Researcher: The only cysteine in skeletal muscle troponin C lies within our site, among hydrophobic side chains and acidic neighbours. We have a 91-residue minibinder designed against it.

Target sequence: LVLQTDQQAEARAFLSEEMIAEFKAAFDMFDADGGGDISTKELGTVMRMLGQNPTKEELDAIIEEVDEDGSGTIDFEEFLVMMVRQMKEDAKGKSEEELANCFRIFDKNADGFIDIEELGEILRATGEHVTEEDIEDLMKDSDKNNDGRIDFDEFLKMMEGVQ

Starting binder: SRALARLFRREMAELRERFRRLAERYLADEDDDDDGGAAAAIRRLLRKLYQEMSHLIMAEALHAADNPAEFVAFYLAYKIEARRERRRAAQ

Modelled complex:
Amino acid sequence: LVLQTDQQAEARAFLSEEMIAEFKAAFDMFDADGGGDISTKELGTVMRMLGQNPTKEELDAIIEEVDEDGSGTIDFEEFLVMMVRQMKEDAKGKSEEELANCFRIFDKNADGFIDIEELGEILRATGEHVTEEDIEDLMKDSDKNNDGRIDFDEFLKMMEGVQ
Amino acid sequence: SRALARLFRREMAELRERFRRLAERYLADEDDDDDGGAAAAIRRLLRKLYQEMSHLIMAEALHAADNPAEFVAFYLAYKIEARRERRRAAQ
Repeated sequence: LVLQTDQQAEARAFLSEEMIAEFKAAFDMFDADGGGDISTKELGTVMRMLGQNPTKEELDAIIEEVDEDGSGTIDFEEFLVMMVRQMKEDAKGKSEEELANCFRIFDKNADGFIDIEELGEILRATGEHVTEEDIEDLMKDSDKNNDGRIDFDEFLKMMEGVQ
Repeated sequence: SRALARLFRREMAELRERFRRLAERYLADEDDDDDGGAAAAIRRLLRKLYQEMSHLIMAEALHAADNPAEFVAFYLAYKIEARRERRRAAQ
């Protein structure tokens, strides 16, 4: 059996049970008649209550996409898909902003790259035992140009959570 | 900084265990007579989800860190230790 990506199932797998319960509680505040749906007019308010801040353009695009039956309402499963999408976009933007700040700190000569020596200084400042072989291994997957230094895009790749 | 590193390790361990449970739930009864392609597809999906969720944990940690640059350094040290463990296990 091939488990194809079902957006609704994927969204639930992405979220912890505690987050789903929190999202359900907020959603239910706007499901006044208990029908299991909320008006798309309320979608922005519920999302902002849960810490998201979509732009008007983003919200309009979300509504057009999730309102598949044209009813002007959204059920909880559709809401979860949109919340997860917004969380991923928001987290990506926030993490890239913070990582850009870190990159500028690490790029001590401001040439737009972190080289092996700068990376070694960063790691040794933590007090952790790190060898040059360790640093080379870490850079191997990210240094596409194989020039012994990494730019910001390669730094972002290095920061990806790979197991 | 040690406290942050412990919290990060705990969060990553919990994520890894959550994915182990997901793999058991979806793979234990699904790889009988069908084909290896189904199991492979499920493994790819689970790896994708693990990477997406680990990125969320990273973003939350960066946002919460008093010193994001220091956290990044500890995170990179963690990745190095994980690579060392894989090399030892391969011997």

Modeller: Its second and third helices form the interface. Every structure and effect here is computed, not measured.

Researcher: Are the binder replacements E30→D, P68→I and L76→I together an upgrade for binding?

Modeller: No, they are a large predicted downgrade. E30 is in a loop without steady target contact, P68 grazes the target's E98 and C102, and L76, on helix 3, rests against its L138, M158 and M159. The mutant has no reliable pose. Isoleucine may fit leucine's niche poorly, but no single replacement can be blamed.

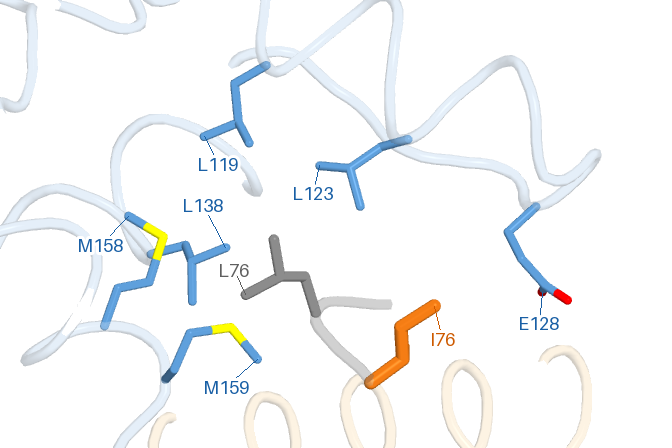
L76→I overlaid on the earlier pose near target L138, M158 and M159, with the old side chain gray, the new orange and target residues blue. In every panel, a dashed line is a polar contact in that particular model; some don't hold up in repeat predictions, and the text doesn't count them.

Researcher: What happens to affinity with Y75→Q?

Modeller: Predicted affinity falls. On helix 3, Y75 lies against the target's M159 and hydrogen-bonds to its E160 backbone. With glutamine the placement becomes uncertain, perhaps because it lacks the ring's broad packing surface.

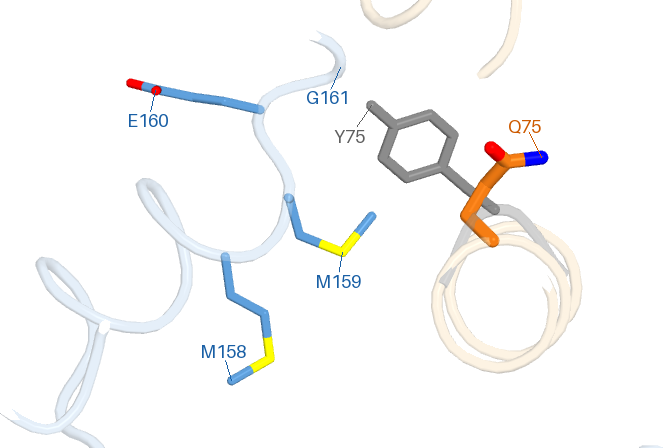
Y75→Q beside target M159 and E160.

Researcher: Should D34→E, K48→Q and Q51→R together keep, gain or lose binding?

Modeller: They are likely to keep it. Loop position 34 and helix 2 position 51 have no steady target contact before or after. K48 loses its salt bridge to the target's E10, while binder Y50 and R83 pick up contacts. That bridge seems dispensable in this combination, but the starting design stays.

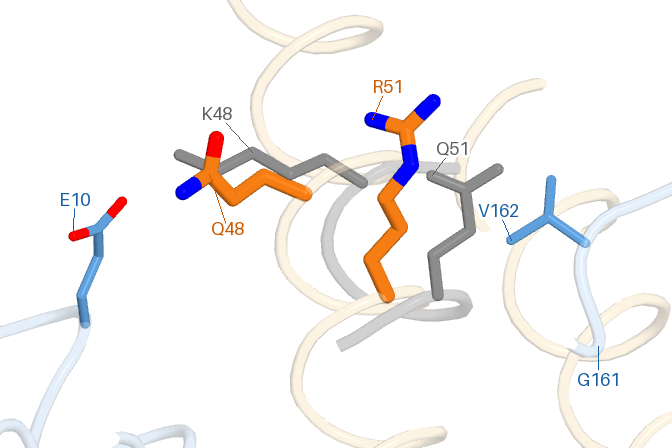
Q51→R and K48→Q with target E10, G161 and V162.

Researcher: How do you rate E52→K?

Modeller: Harmful, the prediction says. E52, on helix 2, forms a salt bridge with the target's K88, though it also sits near the like-charged E10. Lysine leaves no dependable pose, suggesting that pairing with K88 matters more than relieving that repulsion.

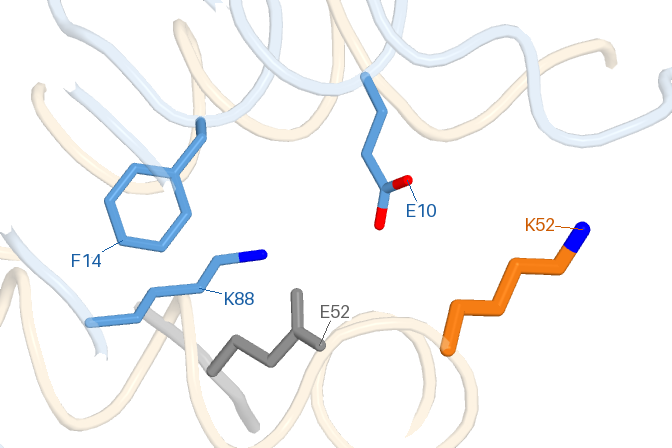
E52→K overlaid on the earlier pose near target E10, F14 and K88.

Researcher: Is R18→I an upgrade?

Modeller: No, it's a predicted downgrade. Neither side chain at this helix 1 position steadily touches the target. Yet the binder shifts, and its K48 and L49 lose hold of the target's E10. Local contacts don't explain why.

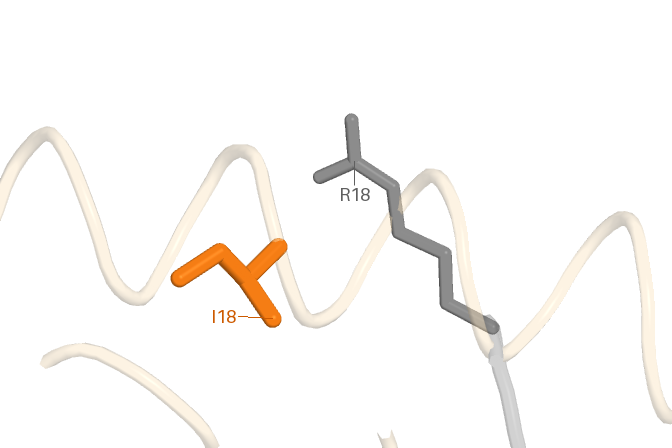
R18→I, with the old binder overlaid on the new pose and no target residue near enough to draw.

Researcher: What does A69→M do to affinity?

Modeller: It is expected to fall. A69, early in helix 3, nestles against the target's I105 and F106. Methionine is hydrophobic too, but gives no convincing pose, so it may be too long for the space.

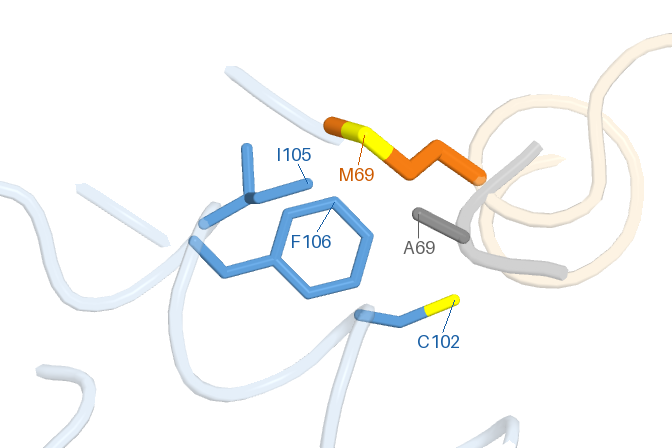
A69→M beside target C102, I105 and F106.

Researcher: Would L62→N keep, gain or lose binding?

Modeller: It is likely to lose a great deal. L62, on helix 2, leans on the target's S95, E98 and L99. With asparagine the complex is no longer well defined; a short polar amide probably cannot cover that surface as leucine does.

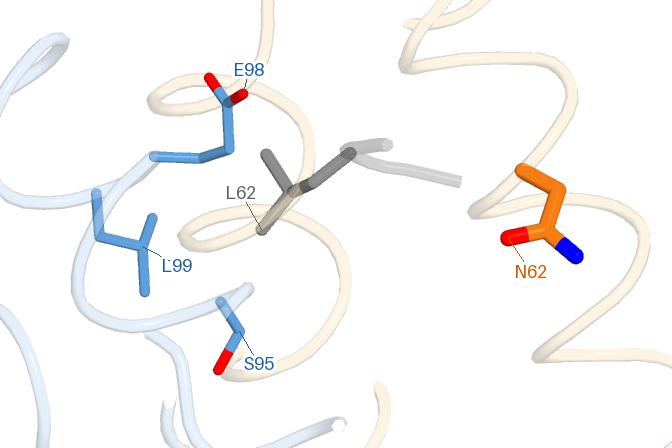
L62→N overlaid on the earlier pose near target S95, E98 and L99.

Researcher: Rate K48→E, E52→Q and L62→T together.

Modeller: Very harmful, most likely. These helix 2 replacements remove the charges pairing with the target's E10 and K88, and shorten the side chain facing its L99. No reliable pose emerges, and their separate effects cannot be untangled.

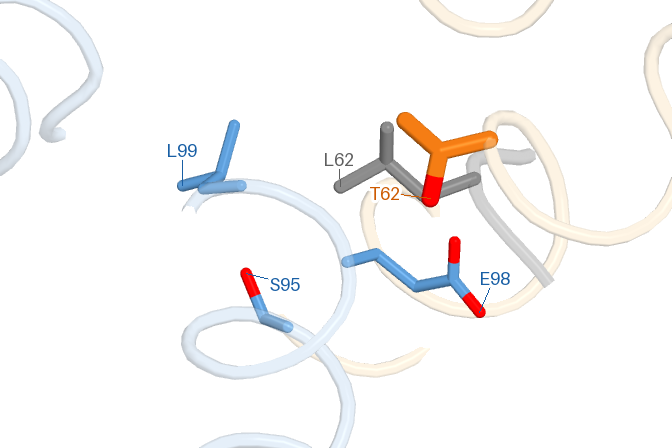
L62→T beside target S95, E98 and L99.

Researcher: Is H55→A an upgrade?

Modeller: Yes, a predicted upgrade, and it becomes the best design so far. H55, on helix 2, hydrogen-bonds to the target's S95, whereas alanine makes no steady contact. The contacts don't explain the gain, though alanine may stabilize the helix or ease crowding.

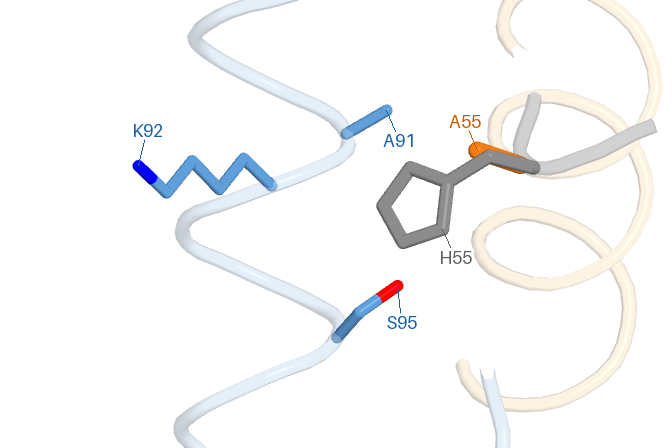
H55→A near target A91, K92 and S95.

Researcher: With that carried forward, what does S54→Y do to affinity?

Modeller: Predicted affinity holds steady. Serine, on helix 2, only brushes the target's G161. Tyrosine lies against E160 and G161 and hydrogen-bonds to the M159 backbone, but binder Y75 loses its own bond to that backbone. This looks like an even trade, and serine stays.

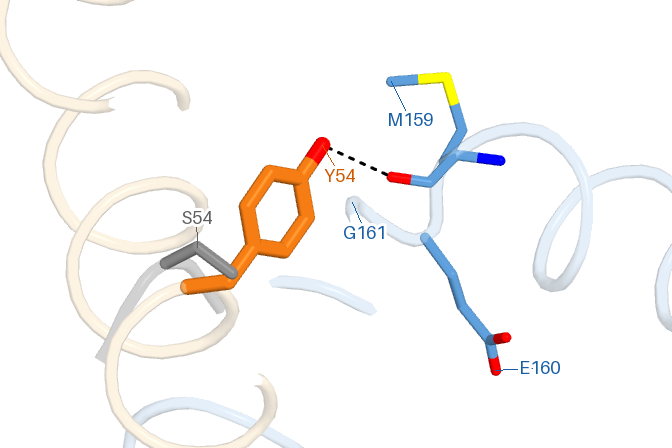
S54→Y beside target M159, E160 and G161.

Researcher: Should E52→A keep, gain or lose binding?

Modeller: It is likely to lose heavily. E52 here touches the target's F14 as well as pairing with K88. Alanine offers neither reach nor charge, and the pose becomes uncertain. Taken with the lysine mutant, this suggests the acidic side chain is an anchor.

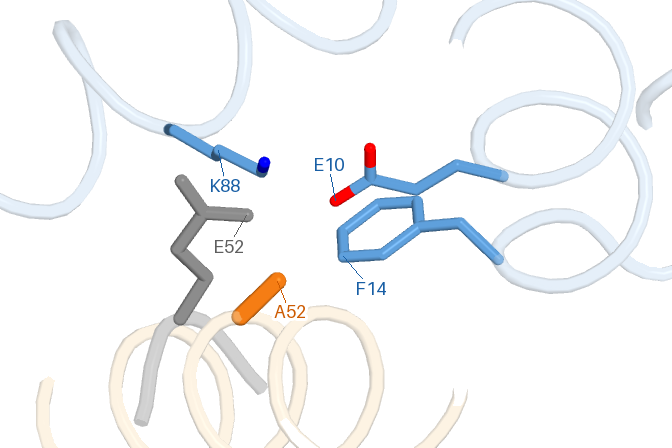
E52→A near target E10, F14 and K88.

Researcher: How do you rate R84→M?

Modeller: Neutral, most likely, so arginine stays. R84, on helix 3, forms a salt bridge with the target's D134 and a hydrogen bond to its H129 backbone. Methionine merely rests on D134, and binder Y75 loses its bond to the target's M159 backbone. Neighbouring binder arginines may supply enough positive charge.

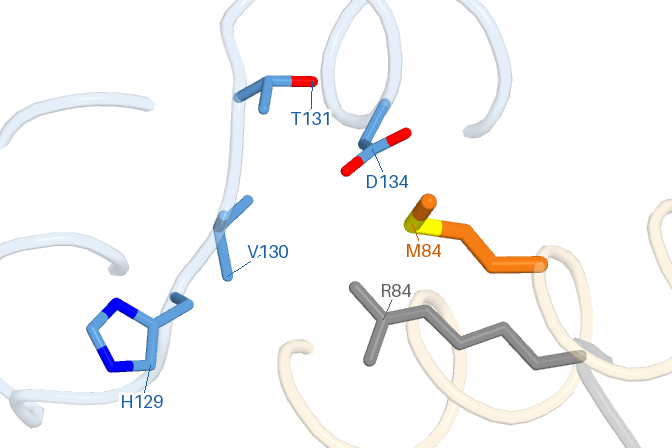
R84→M near target H129 and D134.

Researcher: Is F74→S an upgrade?

Modeller: No, it's a predicted sideways move, and isn't kept. F74, on helix 3, covers the target's T126, which serine hardly reaches. Binder R2 and Y75 also lose hydrogen bonds to the target's backbone. The ring's contact appears to be peripheral.

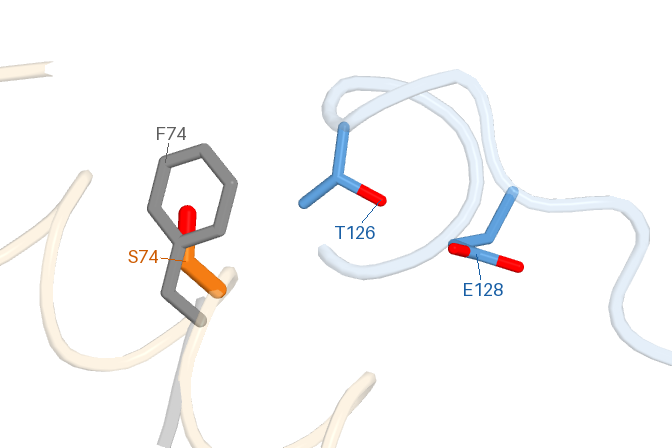
F74→S beside target T126 and E128.

Researcher: What happens to affinity with A69→P?

Modeller: Predicted affinity rises, making this the best design so far. Proline keeps the contacts with the target's I105 and F106 and adds the cysteine, C102, although binder M58 leaves the target's M159. Proline is often tolerated in a helix's first turn, and its compact ring may fill a space too tight for methionine.

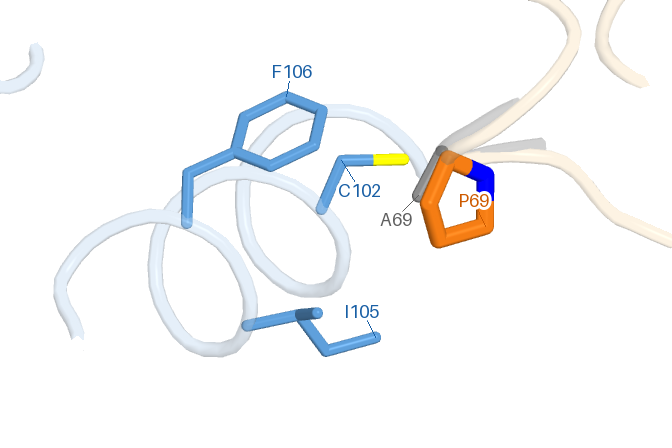
A69→P beside target C102, I105 and F106.

Researcher: Would adding V72→A, A77→V and I80→V keep, gain or lose binding?

Modeller: They are likely to gain, and all three join the best design so far. Along helix 3, position 72 keeps the target's F106 but gives up C102, F155 and M159. Position 77 adds T126 to its E128 contact, and position 80 retains only D134, releasing L123 and L138. Binder L76 now reaches the target's L123, while binder Q51 and S54 meet its tail at G161 and V162. The helices may settle more comfortably, but no replacement earns individual credit.

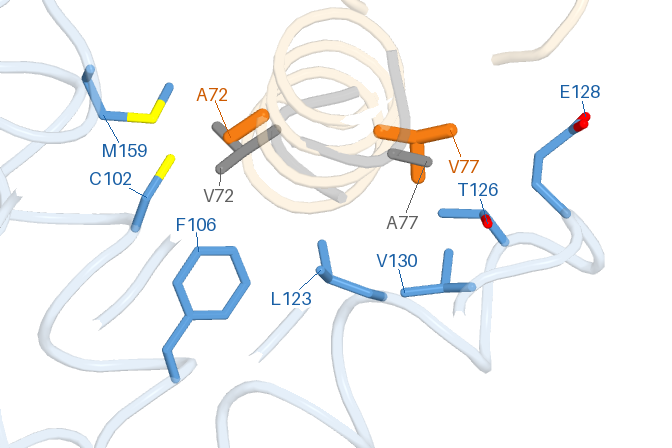
V72→A and A77→V near target F106, T126, E128 and M159.

Researcher: Rate P69→A, Y75→F and V80→I together.

Modeller: Strongly harmful, in the prediction. Position 69 loses the target's C102. Phenylalanine keeps M159 but loses V162 and, lacking a hydroxyl, the bond to the E160 backbone. Isoleucine regains L138, while binder Y50, Q51 and S54 lose contacts with the target's tail. This mutant alone cannot apportion the damage.

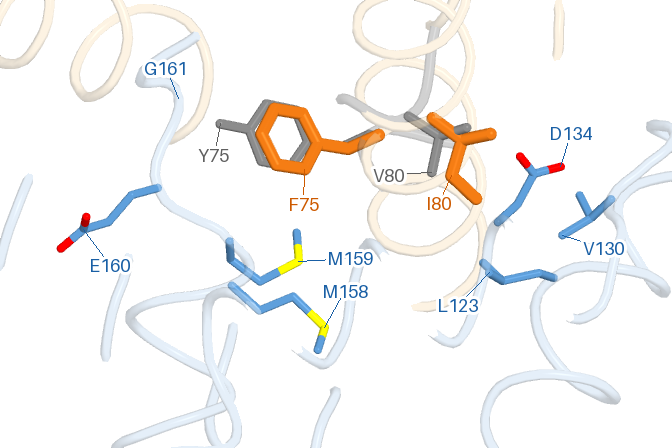
Y75→F and V80→I near target D134, M159 and E160.

Researcher: Is P69→A by itself an upgrade on the best design so far?

Modeller: No, it's a large predicted downgrade. Alanine still touches the target's I105 and F106 but misses C102. Binder Q51 and S54 again lose tail contacts, though Y75 gains a bond to the target's G161 backbone. Removing proline could thus account for the previous mutant's decline, and its ring may help position the whole binder.

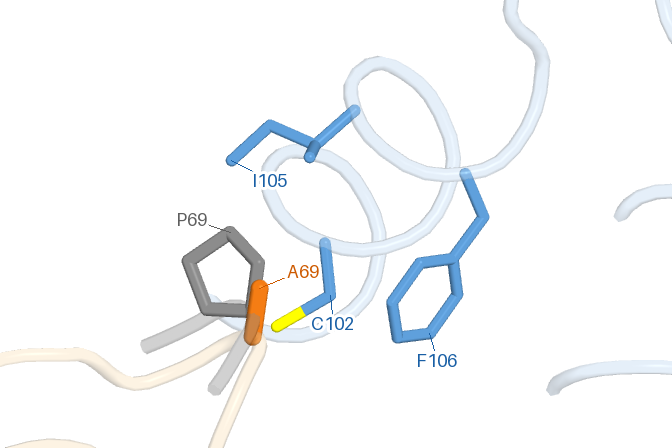
P69→A beside target C102, I105 and F106.

Researcher: Which design is best overall?

Modeller: The one carrying H55→A, A69→P, V72→A, A77→V and I80→V. It has a confidently modelled interface and is predicted to bind far better than the start.

Final binder: SRALARLFRREMAELRERFRRLAERYLADEDDDDDGGAAAAIRRLLRKLYQEMSALIMAEALHAADNPPEFAAFYLVYKVEARRERRRAAQ

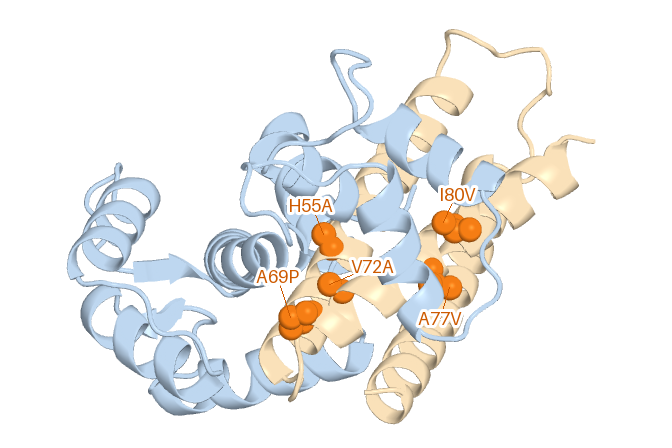
The final complex, with the target pale blue, the binder pale orange and side chains that differ from the start as orange spheres.

Researcher: What does this target want from a binder?

Modeller: The predictions favor a compact proline at binder position 69 against the target's C102, I105 and F106, leucine at 62 against its L99, glutamate at 52 paired with its K88, and tyrosine at 75 beside its M159 and E160. They prefer alanine to histidine at 55, and support A72, V77 and V80 as a set. Binder L76 sits centrally among the target's L123, L138, M158 and M159, though it is never tested alone.

Binder arginines 83, 84 and 87 face the target's acidic stretch, but 84 tolerates methionine, and positions 54 and 74 tolerate changes in size. The predictions argue against a long side chain at 69, short polar ones at 62, glutamine at 75, isoleucine at 18, and removing or reversing the charge at 52.